The target is a wall-associated kinase 3-like protein from Zymobacter palmae. Its site is a stretch of strands bearing hydrophobic side chains, bordered by acidic residues.

Target sequence: MQDIHRFEATSVSCFSENGVDIIGLSDDDQEPEHFVVLMQMREDGIPGEQSIEMQTEATGRPVTEGFTAVRLARHHMEVALTEKWQELLGYGTIEVTLPERHEHQLLAQYLHLCLDNTAIELTIDN

The starting design is a helical minibinder of 79 residues: PPRSRFRRWYRQLLSAFDRLMDELEKEADEDPFFAELAERYRRAKERVDADPNPFLRALRLRVILRFILRELRRRRRRR

In silico complex, binder last:
């Protein structure tokens, strides 16, 4: 068992720039109170666990080794935190309710792009 | 005082951009390649500022900062 941090996203953004793949989920476009950003930075052009970054409103800055798994369902996305960040934050899972209309297939594609060749478990429900 | 961690983070990104651009412009005094880089990233920042979505502006700016830093580190390793 672990506590769950939940919020409703109104913004789901997926884009790439100069080899950096980015997923951003937030509860407000203008001044988000809650957000999750996953970035595959590829510092040396080769992806790895240490190149995948997570940032939330709670981490204060991008961190490596922030999460161990992502599950994508039609209406929510779950991020399972590492034991370190669970102890620091007081919850082990971030569950983001997705807006009714969002680019679901693009989000799934970006999860594959960000997490390919990492140790992070990706599960995409039908 | 503002309570938004996002607003604080975005202001930190803006401050970091200004500092890194100052470093690029100091290098540009001696190397026209850095003058070209400074102009490129200045224009990239203008495109970021044109996005009406502050969350996306922060994400894009974060990427720009990483590339400026990488260019500065790479050039300082060569003699």
């Amino acid at each position: 068992m672990q506590d769950i941090h939940r919020f409703e996203a109104t913004s789901v953004s997926c884009f790439s720039e100069n080899g950096v793949d980015i997923i951003g989920l937030s509860d407000d476009d203008q001044e988000p109170e809650h957000f999750v950003v996953l970035m595959q930075m590829r510092e040396d052009g080769i992806p790895g666990e240490q190149s995948i970054e997570m940032q939330t409103e709670a981490t204060g800055r991008p961190v490596t080794e922030g999460f161990t798994a992502v599950r994508l369902a039609r209406h929510h996305m779950e991020v399972a935190l590492t034991e370190k960040w669970q102890e620091l934050l007081g919850y082990g899972t971030i569950e983001v309710t997705l807006p009714e209309r969002h680019e679901h297939q693009l989000l799934a594609q970006y999860l594959h792009l960000c997490l390919d060749n990492t140790a992070i478990e990706l599960t995409i429900d039908n | 005082p503002p309570r938004s961690r996002f607003r604080r983070w975005y202001r930190q990104l803006l401050s970091a951009f200004d500092r890194l651009m100052d470093e690029l412009e100091k290098e540009a005094d001696e190397d026209p390649f850095f003058a070209e880089l400074a102009e490129r990233y200045r224009r990239a920042k203008e495109r970021v500022d044109a996005d009406p979505n502050p969350f996306l502006r922060a994400l894009r700016l974060r990427v720009i900062l990483r590339f400026i830093l990488r260019e500065l580190r790479r050039r300082r390793r060569r003699r």

Every structure and binding outcome here is computed, and none is measured. Each design makes one edit to the current lead, the best binder so far.

Q: Would you expect P52Y to loosen the binder's hold on the target?

A: No, the predicted hold is about the same. Proline and tyrosine at this loop position both only graze the target's Q30, so the larger ring seems to add little. The starting design remains the current lead.

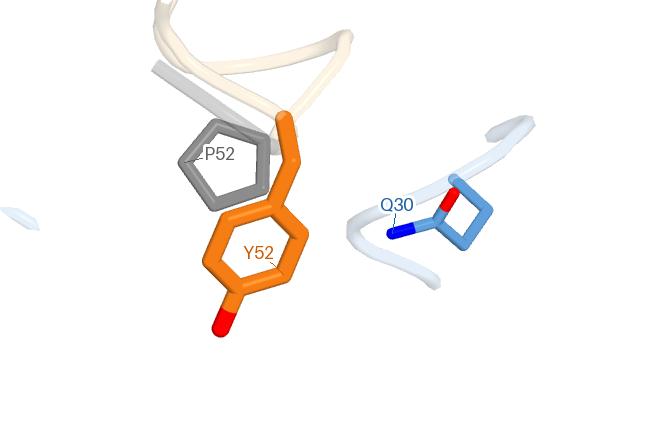
P52Y beside target Q30, with the old side chain in gray, the new one in orange and the target in blue. Dashes in these pictures mark polar contacts in a single prediction; the text follows the consensus of the predictions, so the two can differ.

Q: Can you tell whether F67R damages the interface?

A: It is predicted to benefit binding. In helix 3, arginine keeps phenylalanine's contacts with target N18 and V20, adding a hydrogen bond to the N18 backbone and a salt bridge to E43. A long, positive side chain plausibly suits this acidic edge, and binder F6, L59 and R70 gain packing too. F67R joins the current lead.

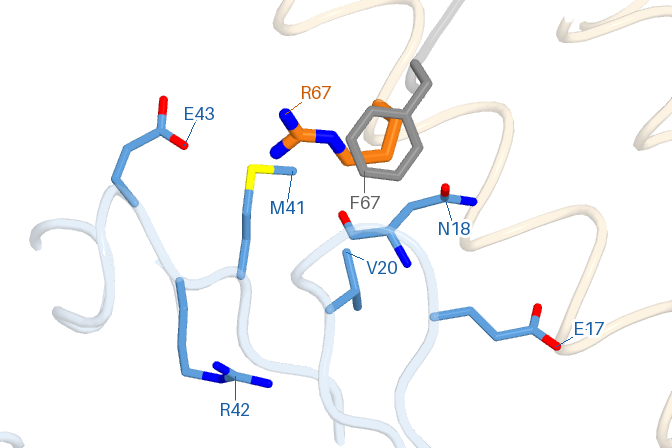
F67R with target N18, V20, M41 and E43.

Q: Is the R3H variant going to bind the target worse?

A: No, about equally in the prediction. Neither side chain makes lasting contact with the target from this loop, and the edit is not kept.

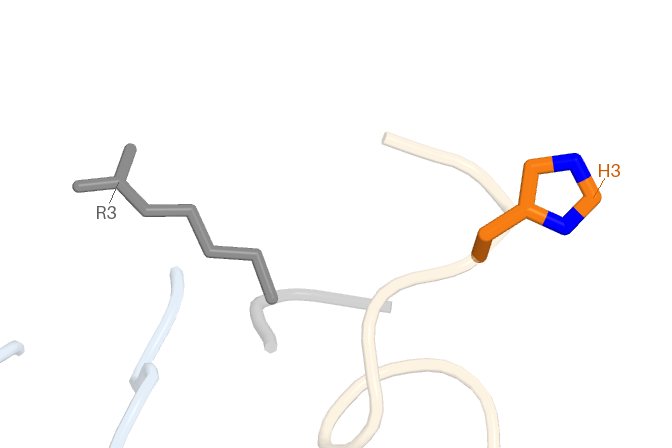
R3H, with the old binder laid onto the new pose and no target residue close enough to draw.

Q: Would you expect F6P to loosen the hold?

A: Yes, the modelled hold loosens greatly. Proline still touches target P32 and F35, as phenylalanine does, but binder F55 and L59 lose some packing and R67 loses its salt bridge to target E43. Proline lacks a backbone NH and may distort helix 1, shifting how the binder sits. F6 stays.

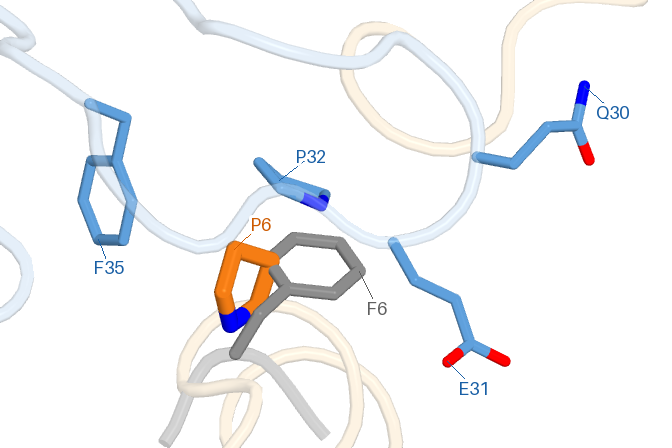
F6P with target Q30, E31, P32 and F35.

Q: Does L59Q damage the interface?

A: Yes, predicted binding suffers badly. From helix 3, leucine rests against target F15, I22 and V37, while glutamine keeps only V37. A polar amide is probably a poor match for this greasy patch, and L59 stays.

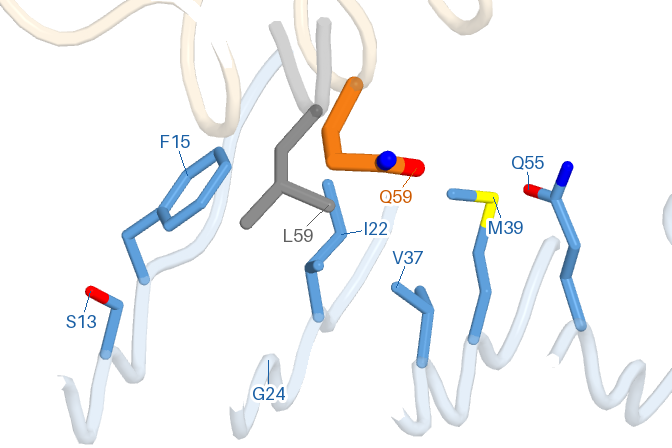
L59Q with target residues including F15, I22 and V37.

Q: Is the F55M variant going to bind worse?

A: Yes, it is predicted to bind worse. Early in helix 3, F55 nestles among target G24, L25, S26, D29, P32, F35 and V37, and its backbone hydrogen-bonds to that of D29. Methionine retains only the F35 contact, suggesting that a flexible hydrophobic chain cannot replace the broad ring. The edit is dropped.

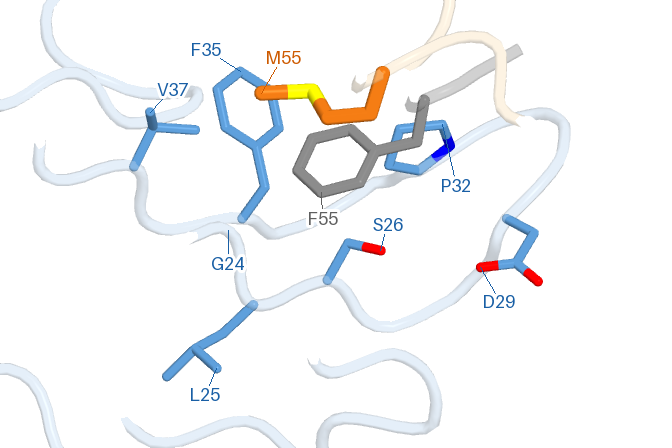
F55M with target G24, L25, S26, D29, P32, F35 and V37.

Q: Would you expect F55R to loosen the binder's grip?

A: Yes, the predicted grip is far weaker. The binder cannot be placed reliably, so there are no new contacts to interpret. A charged group may be hard to accommodate where the ring sits, and the current lead keeps F55.

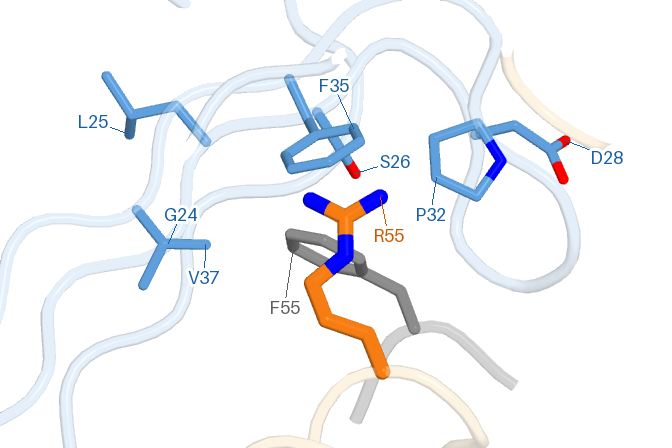
F55R with target residues including S26, P32, F35 and V37.

Q: Can you tell whether R7V damages the interface?

A: Binding is predicted to hold. Valine in helix 1 still touches target E31 but gives up arginine's salt bridge to it, so that charge pair appears dispensable. With no clear gain, R7 stays.

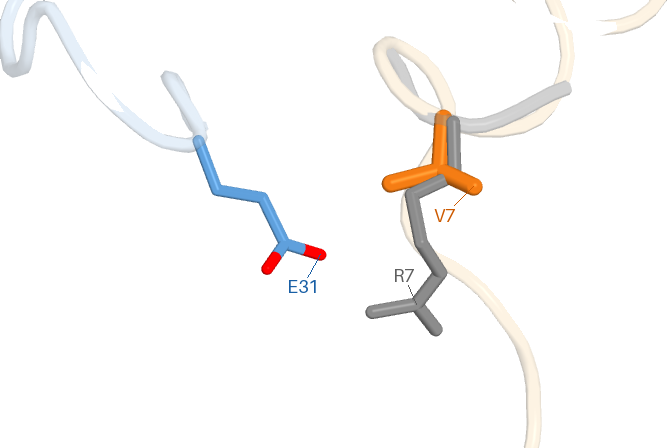
R7V beside target E31.

Q: Will the L59R variant bind the target worse?

A: Yes, far worse by prediction, and with no dependable placement of the binder. The likely difficulty is burying a charge against target F15, I22 and V37, the hydrophobic residues that leucine covers. The edit is dropped.

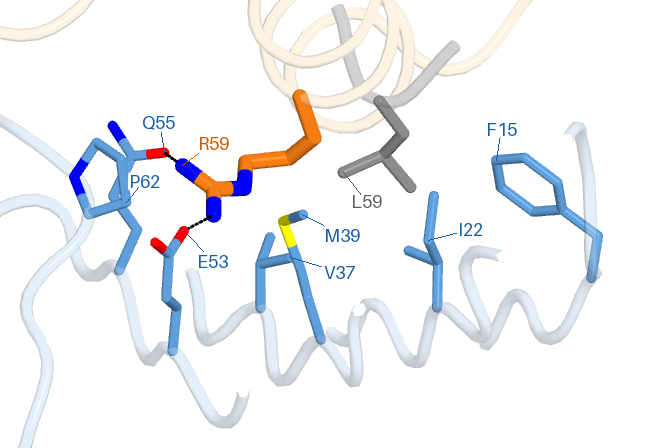
L59R with target F15, I22, V37 and their neighbours.

Q: Would you expect R3K to loosen the hold?

A: No, the computed hold is essentially unchanged. Arginine has no steady partner here and lysine merely brushes target E31, which again suggests a peripheral position. The current lead stands.

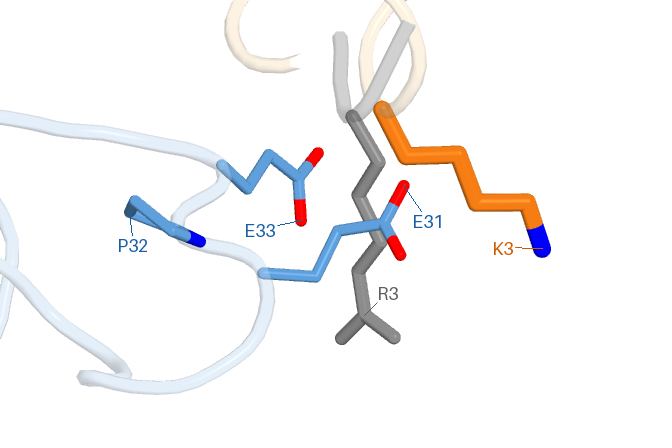
R3K with target E31, P32 and E33.

Q: Does W9Y harm the interface?

A: Yes, binding is expected to suffer. Tryptophan in helix 1 lies against target F35 and Q55 and hydrogen-bonds to Q55. Tyrosine preserves the Q55 interactions but loses F35, and binder R5, F6 and R7 also shed packing. The larger ring's reach seems to matter, and W9 stays.

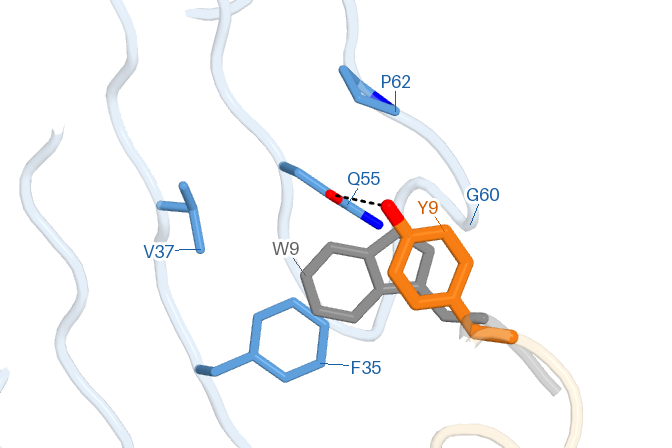
W9Y with target F35, V37, Q55, G60 and P62.

Q: Is the R70F variant going to bind worse?

A: No, it is predicted to bind better. Both side chains reach from helix 3 to target M41 and E43, and phenylalanine gives up the salt bridge to E43. The contacts alone do not explain the gain, though an aromatic ring may be a better neighbour for methionine. The current lead now carries F67R and R70F.

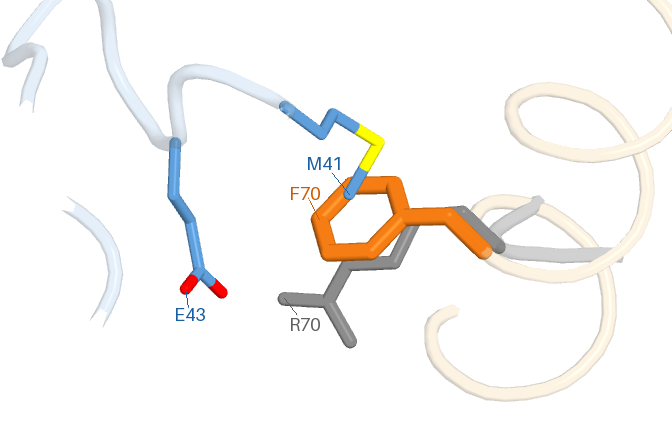
R70F with target M41 and E43.

Q: Would you expect L59F to loosen the binder's hold?

A: Yes, it loosens in the model. Leucine now touches target F15, I22, G24 and V37, whereas phenylalanine meets F35, V37 and Q55. Binder W9 also loses its contact with target F35. The ring may be too bulky for leucine's space, and the edit is dropped.

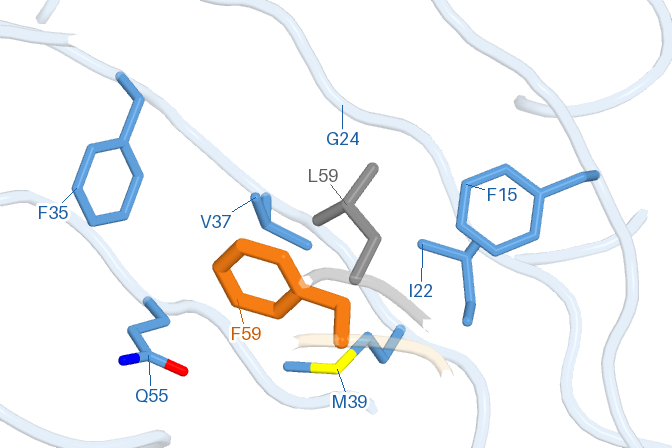
L59F with target F15, I22, G24, F35, V37 and Q55.

Q: Can you tell whether R66A damages the interface?

A: Predicted binding holds. Alanine in helix 3 keeps contact with target M39 but loses M41 and the salt bridge to E53, while binder V63 picks up target F15. The losses seem either minor or offset. R66 remains in the current lead.

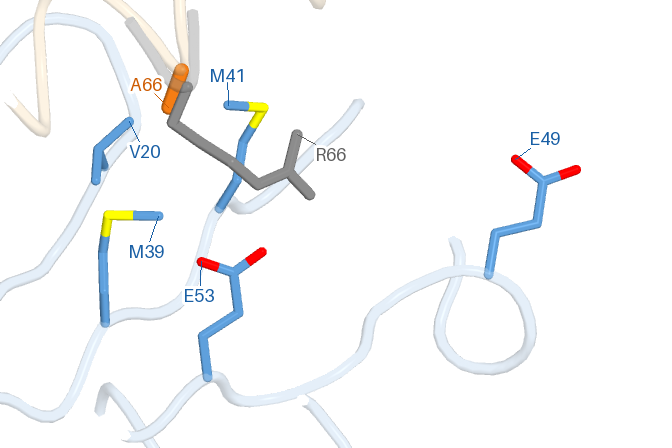
R66A with target residues including M39, M41 and E53.

Q: Will the F55T variant bind worse?

A: Yes, it is expected to bind far worse. Threonine keeps the backbone hydrogen bond to target D29 and adds another bond to that backbone, but loses G24, L25, S26, F35 and V37. Hydrogen bonding apparently cannot repay so much lost packing. F55 stays.

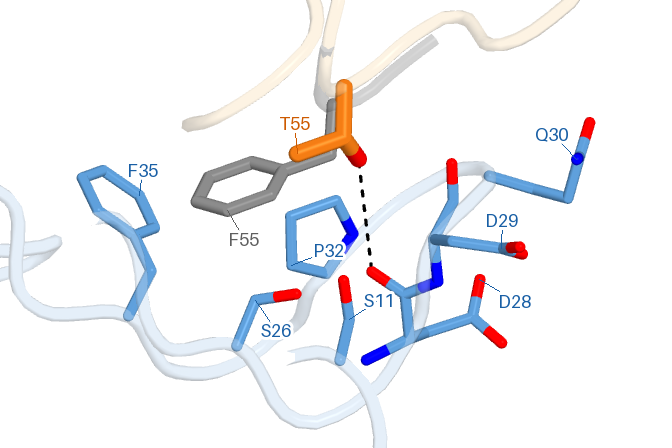
F55T with target residues including S26, D29 and F35.

Q: Would you expect W9L to loosen the grip?

A: Yes, the predicted grip weakens. Leucine keeps target F35 but loses both the packing and the hydrogen bond with Q55, the reverse of tyrosine. Both edits also cost binder F6 its contact with target F35. Tryptophan probably earns its place by serving both partners, and it stays.

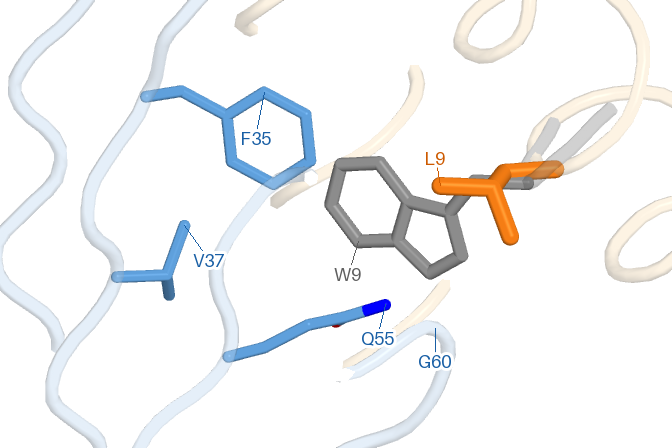
W9L with target F35, V37, Q55 and G60.

Q: Does V63T damage the interface?

A: No, binding is predicted to benefit. Threonine in helix 3 is shaped much like valine and keeps contact with target V20 and I22, while losing E17 and adding a hydrogen bond to N18. Its hydroxyl plausibly suits this border between greasy and polar surface. Binder R66 also gains contact with target V20, and binder R73 a salt bridge to target D44. V63T is kept.

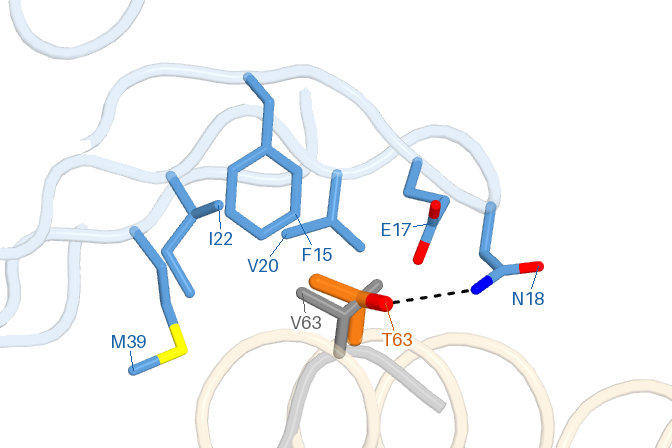
V63T with target E17, N18, V20 and I22.

The best design combines F67R, R70F and V63T. It is predicted to bind far better than the start, with a confidently modelled interface.

Final sequence: PPRSRFRRWYRQLLSAFDRLMDELEKEADEDPFFAELAERYRRAKERVDADPNPFLRALRLRTILRRILFELRRRRRRR

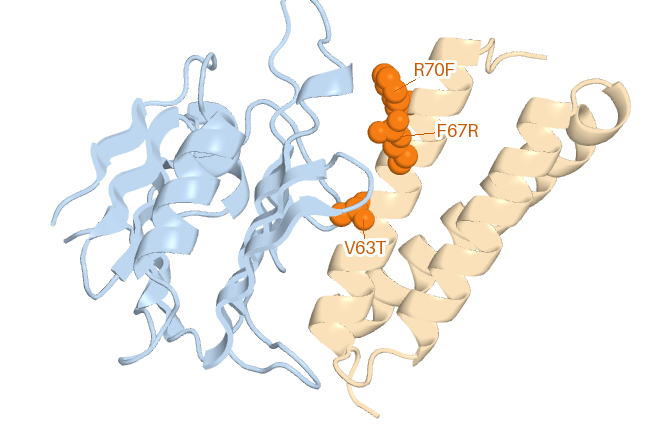
The whole final complex, with the target in pale blue, the binder in pale orange and the side chains changed by V63T, F67R and R70F as orange spheres.

The predictions favor a closely fitted hydrophobic core. Binder position 55 prefers a phenylalanine ring against target G24 to S26, F35 and V37, and position 59 prefers leucine over target F15, I22 and V37. From helix 1, tryptophan at 9 spans target F35 and Q55, supported by the binder's F6 against target P32 and F35.

Farther along helix 3, they favor side chains matched to their surroundings: a small hydroxyl-bearing threonine at 63 near target N18, a positive arginine at 67 reaching target N18 and E43, and an aromatic phenylalanine at 70 beside target M41. Binder positions 3, 7, 52 and 66 tolerate the edits tried, so a salt bridge alone is a poor guide to importance. The predictions argue against polar or charged residues at 55 and 59, methionine at 55, a bulky ring at 59, smaller side chains at 9 and proline at 6.